# Reading a minibinder interface on a bacterial ABM domain

The surface this binder covers joins a helical face, where aromatic and acidic side chains lie side by side, to a proline-rich loop and nearby strands. It belongs to a bacterial ABM domain-containing protein, and the binder is an 81-residue helical miniprotein.

Target sequence: MYTLVATIKLHPGHRDEFIKASRGDATGSIHHEPGCVRFDLLENPTDTNMFYLIEAYENEAAFDAHLNTPHFFRWRDTVTPWFVEPPQVVFMNSLFPTDPVWRHEKKALVKHIPI

Starting binder: NKYKEELKKIIEEELRKDKNFTKEQIEELIKEQKEMIDKVESDTNEAVIKLIKEILRKYPPTYGAPLFEKVKELLKKVEND

Folding the sequences together gives this model.
Amino acid sequence: MYTLVATIKLHPGHRDEFIKASRGDATGSIHHEPGCVRFDLLENPTDTNMFYLIEAYENEAAFDAHLNTPHFFRWRDTVTPWFVEPPQVVFMNSLFPTDPVWRHEKKALVKHIPI
Amino acid sequence: NKYKEELKKIIEEELRKDKNFTKEQIEELIKEQKEMIDKVESDTNEAVIKLIKEILRKYPPTYGAPLFEKVKELLKKVEND
């Protein structure tokens, strides 16, 4: 899988709004993007202004498609004013689990995550 | 290749309009992207297309809508040349 981790640092006071906006992007990606197989939102347990997005896509083209979605544009335009600094993004290739396992687990995400 | 210079110009002009980050952060970001552009040894349109796509992937959480749209417009121009 084509994977990434985004590290995001916010100005104080935007935690709950950031979580809400990021859940919208995560939900949109899981339900409306066949090429998105994972989208996790995480916070730093000792700094509640630091967040991490863990995302997995079939390939680079699937990630390019995500960047052209209405739910991505809504997220970007909502949260960008709260950034202390430009987010860091690290791209990776998944080594474990295998690609068929990533695709299988996506079915459970679609089933159990409400639209 | 003329599209590399056009890309640098778009990035510089639009990032210098940014209101969310400090001048120092903006100039560092401009420097990083120009270094990425200058590292591309091939001067073919195919190499430039790959470069623009890599830039669009790496910086989209940072880009405001005008910069993102202008870089996408340049990508279409290179693809159609």

All structures and effects described here come from computer prediction, and none is measured. Each candidate is built on the reference, meaning the best design so far, and compared with it. Substitutions are always in the binder.

## 1. Phe21→His/Arg57→His

Does Phe21→His/Arg57→His hurt binding?

Result: Yes, predicted binding suffers badly.

In the reference, the binder's loop residue Phe21 rests against target Phe83, Val84, Glu85 and Pro86. Arg57, on binder helix 3, lies against target Glu60 and Phe63 and forms salt bridges with Glu60 and Asp64. Histidine is more polar than phenylalanine, and shorter than arginine and mostly uncharged. The candidate has no reliable placement on the target, and either substitution could be responsible.

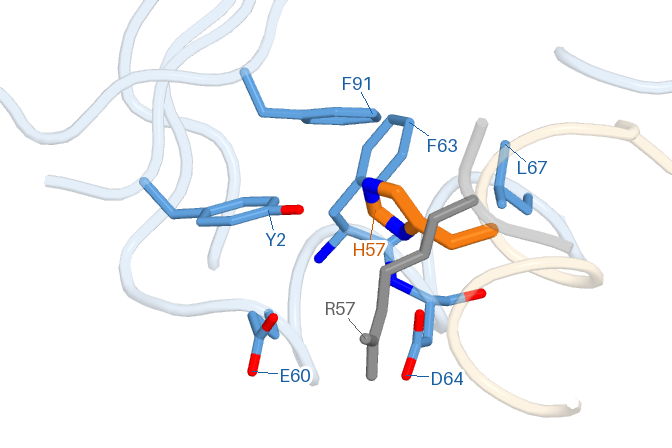
Arg57→His overlaid on the reference pose near target Glu60, Phe63 and Asp64, with the old side chain gray, the new one orange and target residues blue. In every panel, a dashed line is a polar contact in that particular model; the discussion ignores those that don't recur across predictions.

## 2. Leu29→Arg/Lys72→Ala

How does Leu29→Arg/Lys72→Ala affect complex formation?

Result: Complex formation is predicted to be strongly disfavoured.

Leu29, on binder helix 2, grazes target Pro86, while Lys72, on helix 4, hydrogen-bonds to target Asn68. Arginine brings charge toward a nonpolar ring, and alanine's side chain cannot hydrogen-bond. Both are plausible costs, but no dependable complex emerges to distinguish them.

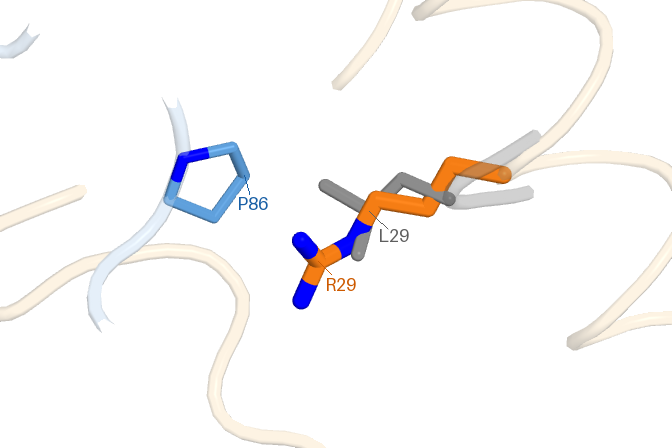
Leu29→Arg beside target Pro86.

## 3. Arg57→Tyr/Lys58→Arg

Is there any binding benefit from Arg57→Tyr/Lys58→Arg?

Result: None. The pair is a predicted liability.

Tyrosine cannot reproduce Arg57's salt bridges to target Glu60 and Asp64. Its helix 3 neighbour Lys58 only brushes target Val89 and Phe91, and arginine keeps the charge there. The lost ion pairs are the likelier cause, though the candidate's position is too uncertain to tell.

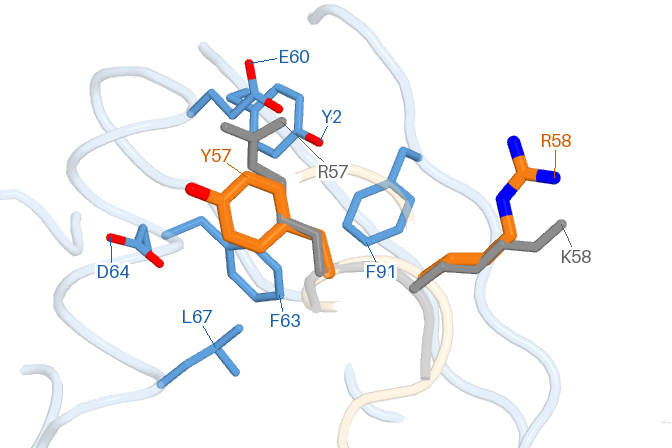
Arg57→Tyr/Lys58→Arg with target Glu60, Phe63, Asp64 and Phe91.

## 4. Gln25→Asn/Lys53→Leu

Is this binder improved by Gln25→Asn/Lys53→Leu?

Result: It appears not; predicted binding worsens sharply.

Gln25, on binder helix 2, hydrogen-bonds to the backbone of target Val84. Asparagine keeps the amide but is a carbon shorter and may not reach. On helix 3, leucine removes Lys53's positive charge from the fringe of target Asp64. The candidate finds no settled pose, and the two effects cannot be separated.

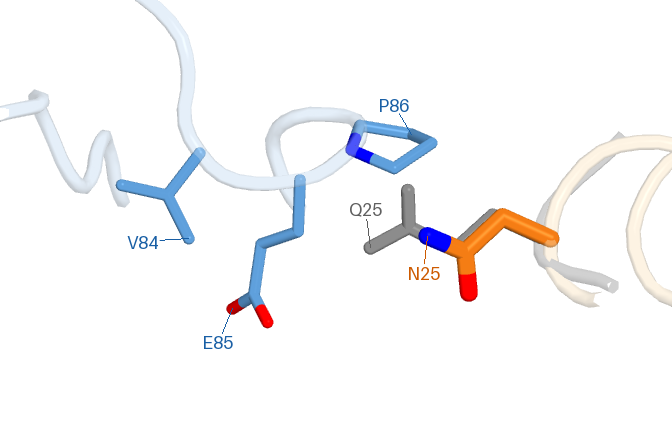
Gln25→Asn overlaid on the reference pose beside target Val84, Glu85 and Pro86.

## 5. Arg57→Glu

What is the binding outcome of Arg57→Glu?

Result: A large predicted reduction.

This lone substitution puts a negative charge where arginine pairs with target Glu60 and Asp64. No convincing complex remains, probably because attraction turns into repulsion. The acidic patch appears to want a positive partner.

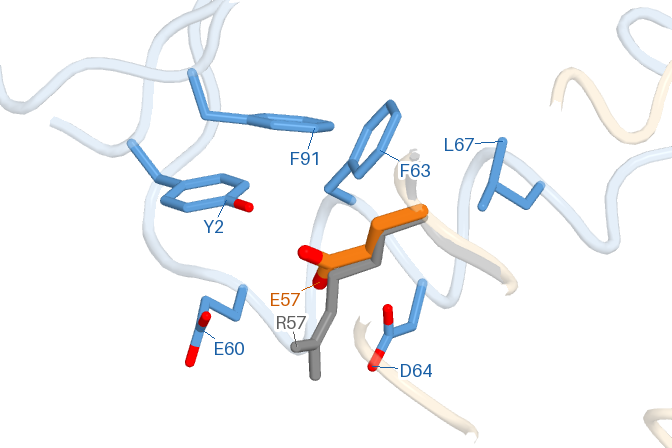
Arg57→Glu overlaid on the reference pose near target Glu60, Phe63 and Asp64.

## 6. Lys58→Pro/Ala65→Tyr

Does the Lys58→Pro/Ala65→Tyr candidate retain less affinity than the reference?

Result: Yes, it is expected to retain far less.

Lys58 skims target Val89 and Phe91, and Ala65, on binder helix 4, skims target Arg76. Even lightly engaged positions can matter: proline may distort helix 3, and tyrosine may crowd the space alanine occupies. Without a trustworthy pose, both ideas remain conjecture.

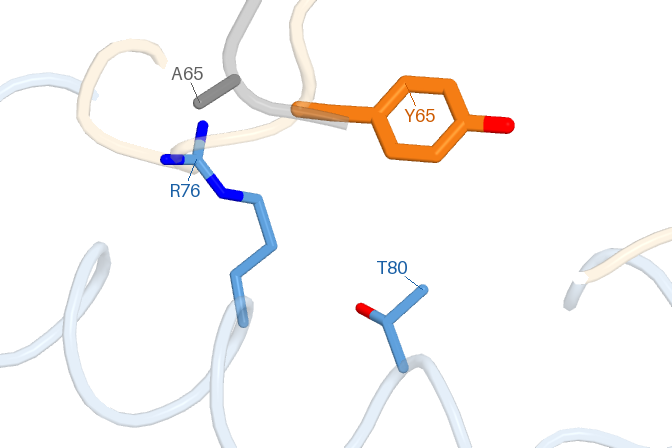
Ala65→Tyr overlaid on the reference pose near target Arg76 and Thr80.

## 7. Pro61→Met/Ala65→Ser

Does Pro61→Met/Ala65→Ser weaken binding?

Result: Yes, modelled binding is weaker.

Pro61, on binder helix 3, nestles against target Trp75 and Pro87. Methionine replaces its compact, rigid ring with a flexible chain, while serine adds a hydroxyl near target Arg76. Losing the proline's fit could explain the decline, but the placement is unresolved and serine may contribute.

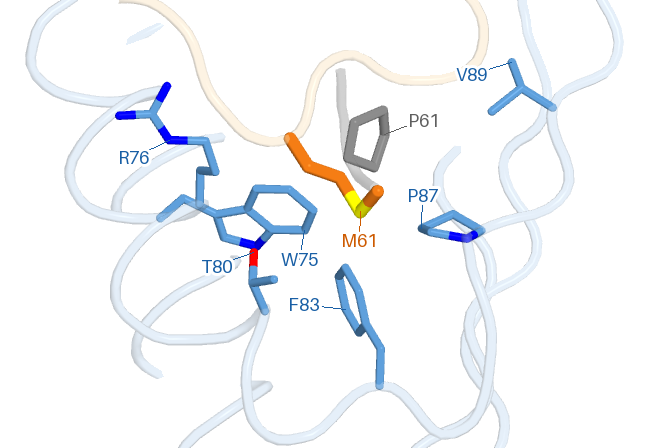
Pro61→Met among target Trp75, Phe83 and Pro87.

## 8. Phe21→Tyr/Lys53→Arg

What does Phe21→Tyr/Lys53→Arg do to complex formation?

Result: It is predicted to disfavour the complex heavily.

Both substitutions look conservative. Tyrosine adds a hydroxyl to the ring lying along target Phe83 through Pro86, and arginine preserves the charge near target Asp64. Yet the candidate cannot be placed with confidence. The loop may have little room for a hydroxyl, but the contacts do not explain so large a loss.

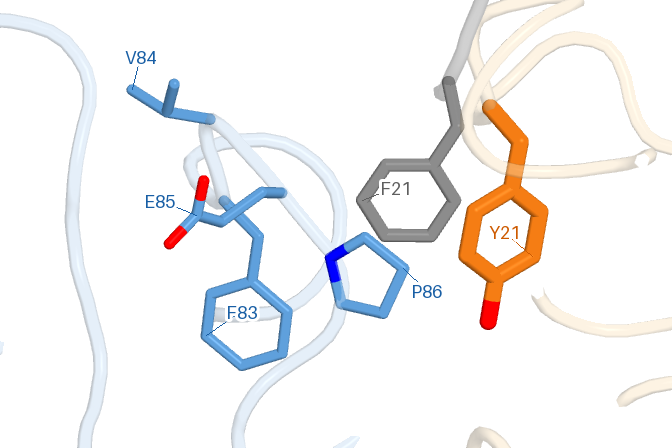
Phe21→Tyr overlaid on the reference pose along target Phe83, Val84, Glu85 and Pro86.

## 9. Arg57→Tyr

Does Arg57→Tyr alone bring any binding benefit?

Result: None. It is predicted to be a liability.

The salt bridges to target Glu60 and Asp64 are no longer possible, and the pose is again uncertain. This substitution is therefore enough to cause a decline like that of candidate 3. A neutral ring costs less than glutamate does, consistent with lost attraction being milder than outright repulsion.

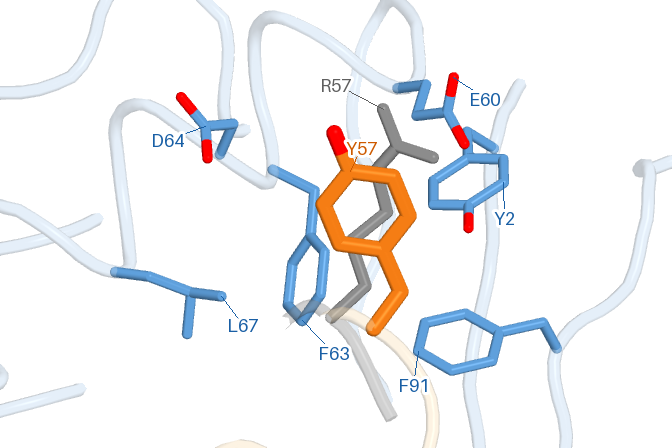
Arg57→Tyr near target Glu60, Phe63 and Asp64.

## 10. Thr62→Phe

Is the binder improved by Thr62→Phe?

Result: It appears so; predicted binding improves, and this candidate becomes the reference.

Thr62, on binder helix 3, contacts only target Pro86. Phenylalanine reaches target Trp75, Phe83, Pro87 and Val89, a nonpolar cluster suited to a ring, which probably explains the gain here.

Its neighbours shift too. Binder Pro61 leaves target Trp75 and takes over Leu67 and Phe72 from binder Pro60, while binder Tyr63 settles against target Pro86.

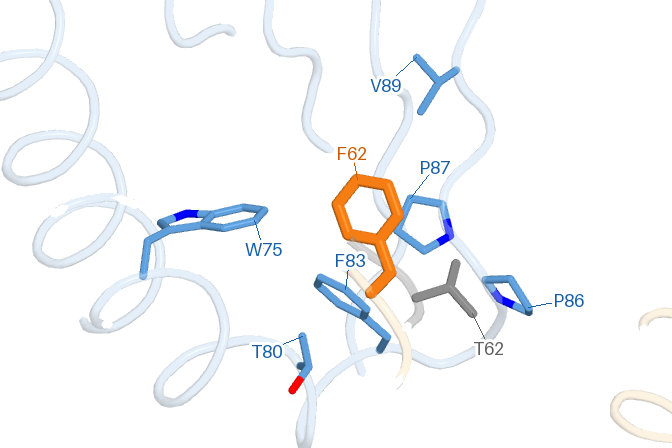
Thr62→Phe among target Trp75, Phe83, Pro86, Pro87 and Val89.

## 11. Gln25→Leu/Tyr63→Leu

What happens to binding with Gln25→Leu/Tyr63→Leu?

Result: A steep predicted reduction.

Leucine cannot make Gln25's hydrogen bond to the target's Val84 backbone. In the binder loop, the other leucine removes the Tyr63 ring from target Pro86. No well-defined complex results. Both candidates that replace Gln25 fare poorly, suggesting its bond matters, although each carries a second substitution.

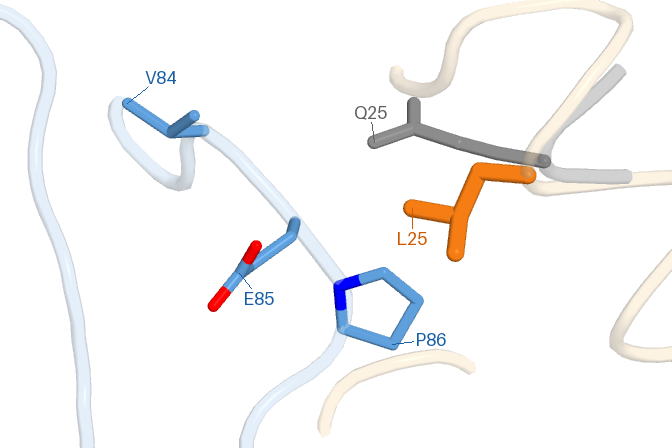
Gln25→Leu overlaid on the reference pose beside target Val84, Glu85 and Pro86.

## 12. Pro60→Ala/Lys72→Gln

Does the Pro60→Ala/Lys72→Gln candidate hold less affinity than the reference?

Result: No, it is predicted to hold much more, and it becomes the reference, with Phe62 retained.

Binder Pro60 has no consistent target contact at this stage, whereas alanine lightly meets target Leu67, Phe72 and Arg76. Gln72 keeps lysine's hydrogen bond to target Asn68. Elsewhere, binder Phe62 gains target Pro86, Phe21 loses Val84, and Pro61 loses Leu67 and Phe72.

Alanine may relax the backbone, and a neutral amide may suit Asn68. These modest contact changes do not account for the size of the gain, and neither substitution can take sole credit.

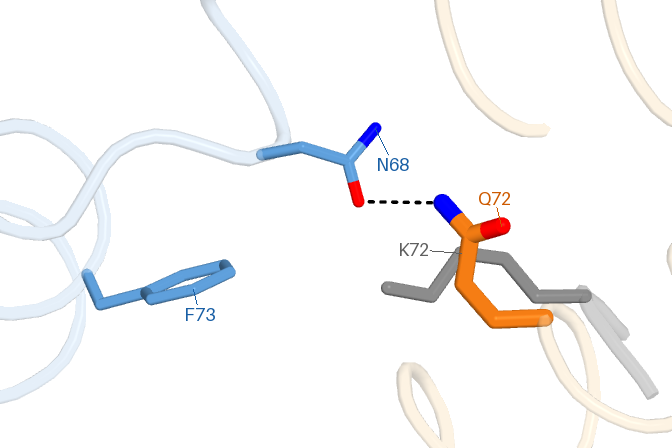
Lys72→Gln near target Asn68 and Phe73.

## 13. Tyr63→Phe

Does Tyr63→Phe harm binding?

Result: Yes, computed binding declines.

Binder Tyr63 now only grazes target Arg76, and phenylalanine does the same without the hydroxyl. Binder Asn20 even gains hydrogen bonds to the backbone of target Thr80 and Phe83, and Ala60 closes on target Leu67. The contacts leave this loss unexplained.

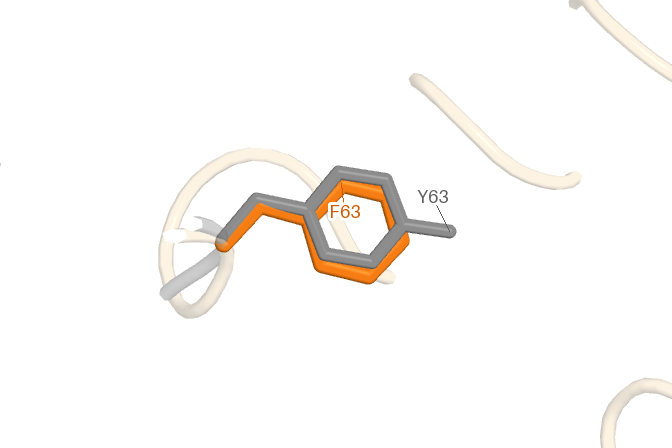
Tyr63→Phe, with no target residue close enough to be drawn.

## 14. Phe21→Leu/Gln72→Met

How does complex formation respond to Phe21→Leu/Gln72→Met?

Result: It is predicted to be much less favourable.

Binder Phe21 covers target Phe83, Glu85 and Pro86, but leucine keeps only Pro86. Methionine gives up Gln72's hydrogen bond and scarcely meets target Asn68. Binder Ala60 gains contact with target Leu67, evidently too little to compensate. The results suggest that being nonpolar and similar in size is not enough, though the blame cannot be divided.

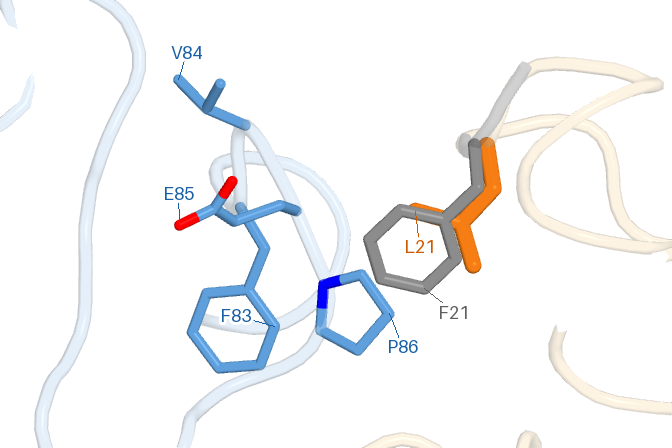
Phe21→Leu along target Phe83, Val84, Glu85 and Pro86.

## 15. Phe62→Thr/Gly64→Ser

Is there a binding benefit from Phe62→Thr/Gly64→Ser?

Result: Yes, a predicted benefit, and this candidate becomes the reference.

Restoring threonine trades Phe62's packing against target Phe83, Pro86 and Pro87 for a light touch on the prolines. Meanwhile, binder Ala60 seats against target Leu67 and Phe72, and Pro61 regains target Trp75. Neither glycine nor serine at binder position 64 contacts the target consistently, though serine could stiffen the loop.

The ring that helps in candidate 10 is thus dispensable here. Its value may depend on its neighbours, or serine may outweigh its loss.

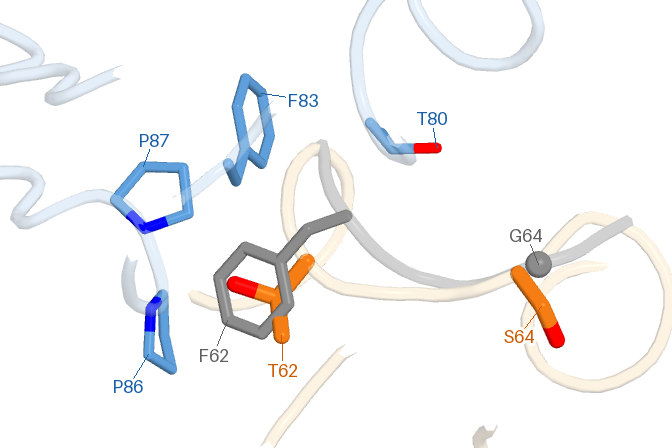
Phe62→Thr/Gly64→Ser near target Thr80, Phe83, Pro86 and Pro87.

## 16. Phe21→Gly/Ala65→Glu

Does Phe21→Gly/Ala65→Glu improve the binder?

Result: It appears not; predicted binding becomes far worse.

Glycine gives up Phe21's contacts with target Phe83, Glu85 and Pro86. Ala65 lightly borders target Arg76 and Asp77, and glutamate there puts a negative charge close to that of Asp77. Binder Pro61 also loses target Pro87, and Phe68 loses target Leu67. Lost packing and repulsion probably both contribute.

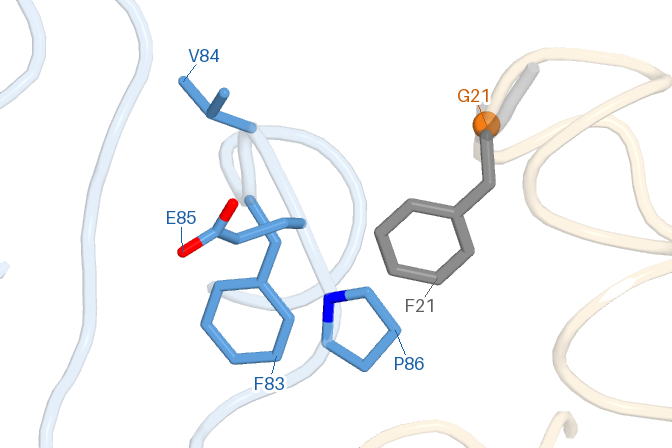
Phe21→Gly beside target Phe83, Val84, Glu85 and Pro86.

## What this target wants

The best design is candidate 15, which differs from the start by Pro60→Ala/Gly64→Ser/Lys72→Gln. It is predicted to bind far better, with a confidently modelled interface.

Final binder: NKYKEELKKIIEEELRKDKNFTKEQIEELIKEQKEMIDKVESDTNEAVIKLIKEILRKYAPTYSAPLFEKVQELLKKVEND

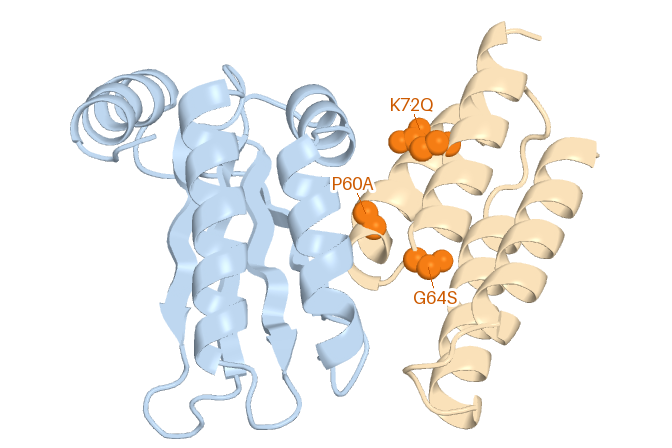
The whole final complex, with the target pale blue, the binder pale orange and side chains that differ from the start as orange spheres.

Along the target's loop, the predictions favour phenylalanine at binder position 21, against Phe83, Glu85 and Pro86, and glutamine at 25, reaching the Val84 backbone. Binder Asn20 adds hydrogen bonds to the backbone of target Thr80 and Phe83, and Leu29 rests on Pro86.

On the helical face, the clearest preference is for binder Arg57, which pairs with target Glu60 and Asp64 and lies against Phe63 and Phe91. Compact residues suit the neighbouring nonpolar surface: binder Ala60 on target Leu67 and Phe72, and Pro61 on Trp75 and Pro87. Binder Phe68, never substituted, covers target Leu67 and Phe73, while position 72 appears to need a hydrogen-bonding side chain for target Asn68. Position 62 accepts threonine or phenylalanine, depending on context.

The predictions argue against an acid or a neutral ring at binder position 57, and against removing Tyr63's hydroxyl. On the weaker evidence of paired substitutions, they also disfavour replacing Phe21, Gln25 or Pro61, putting proline at 58, and adding bulk or negative charge at 65.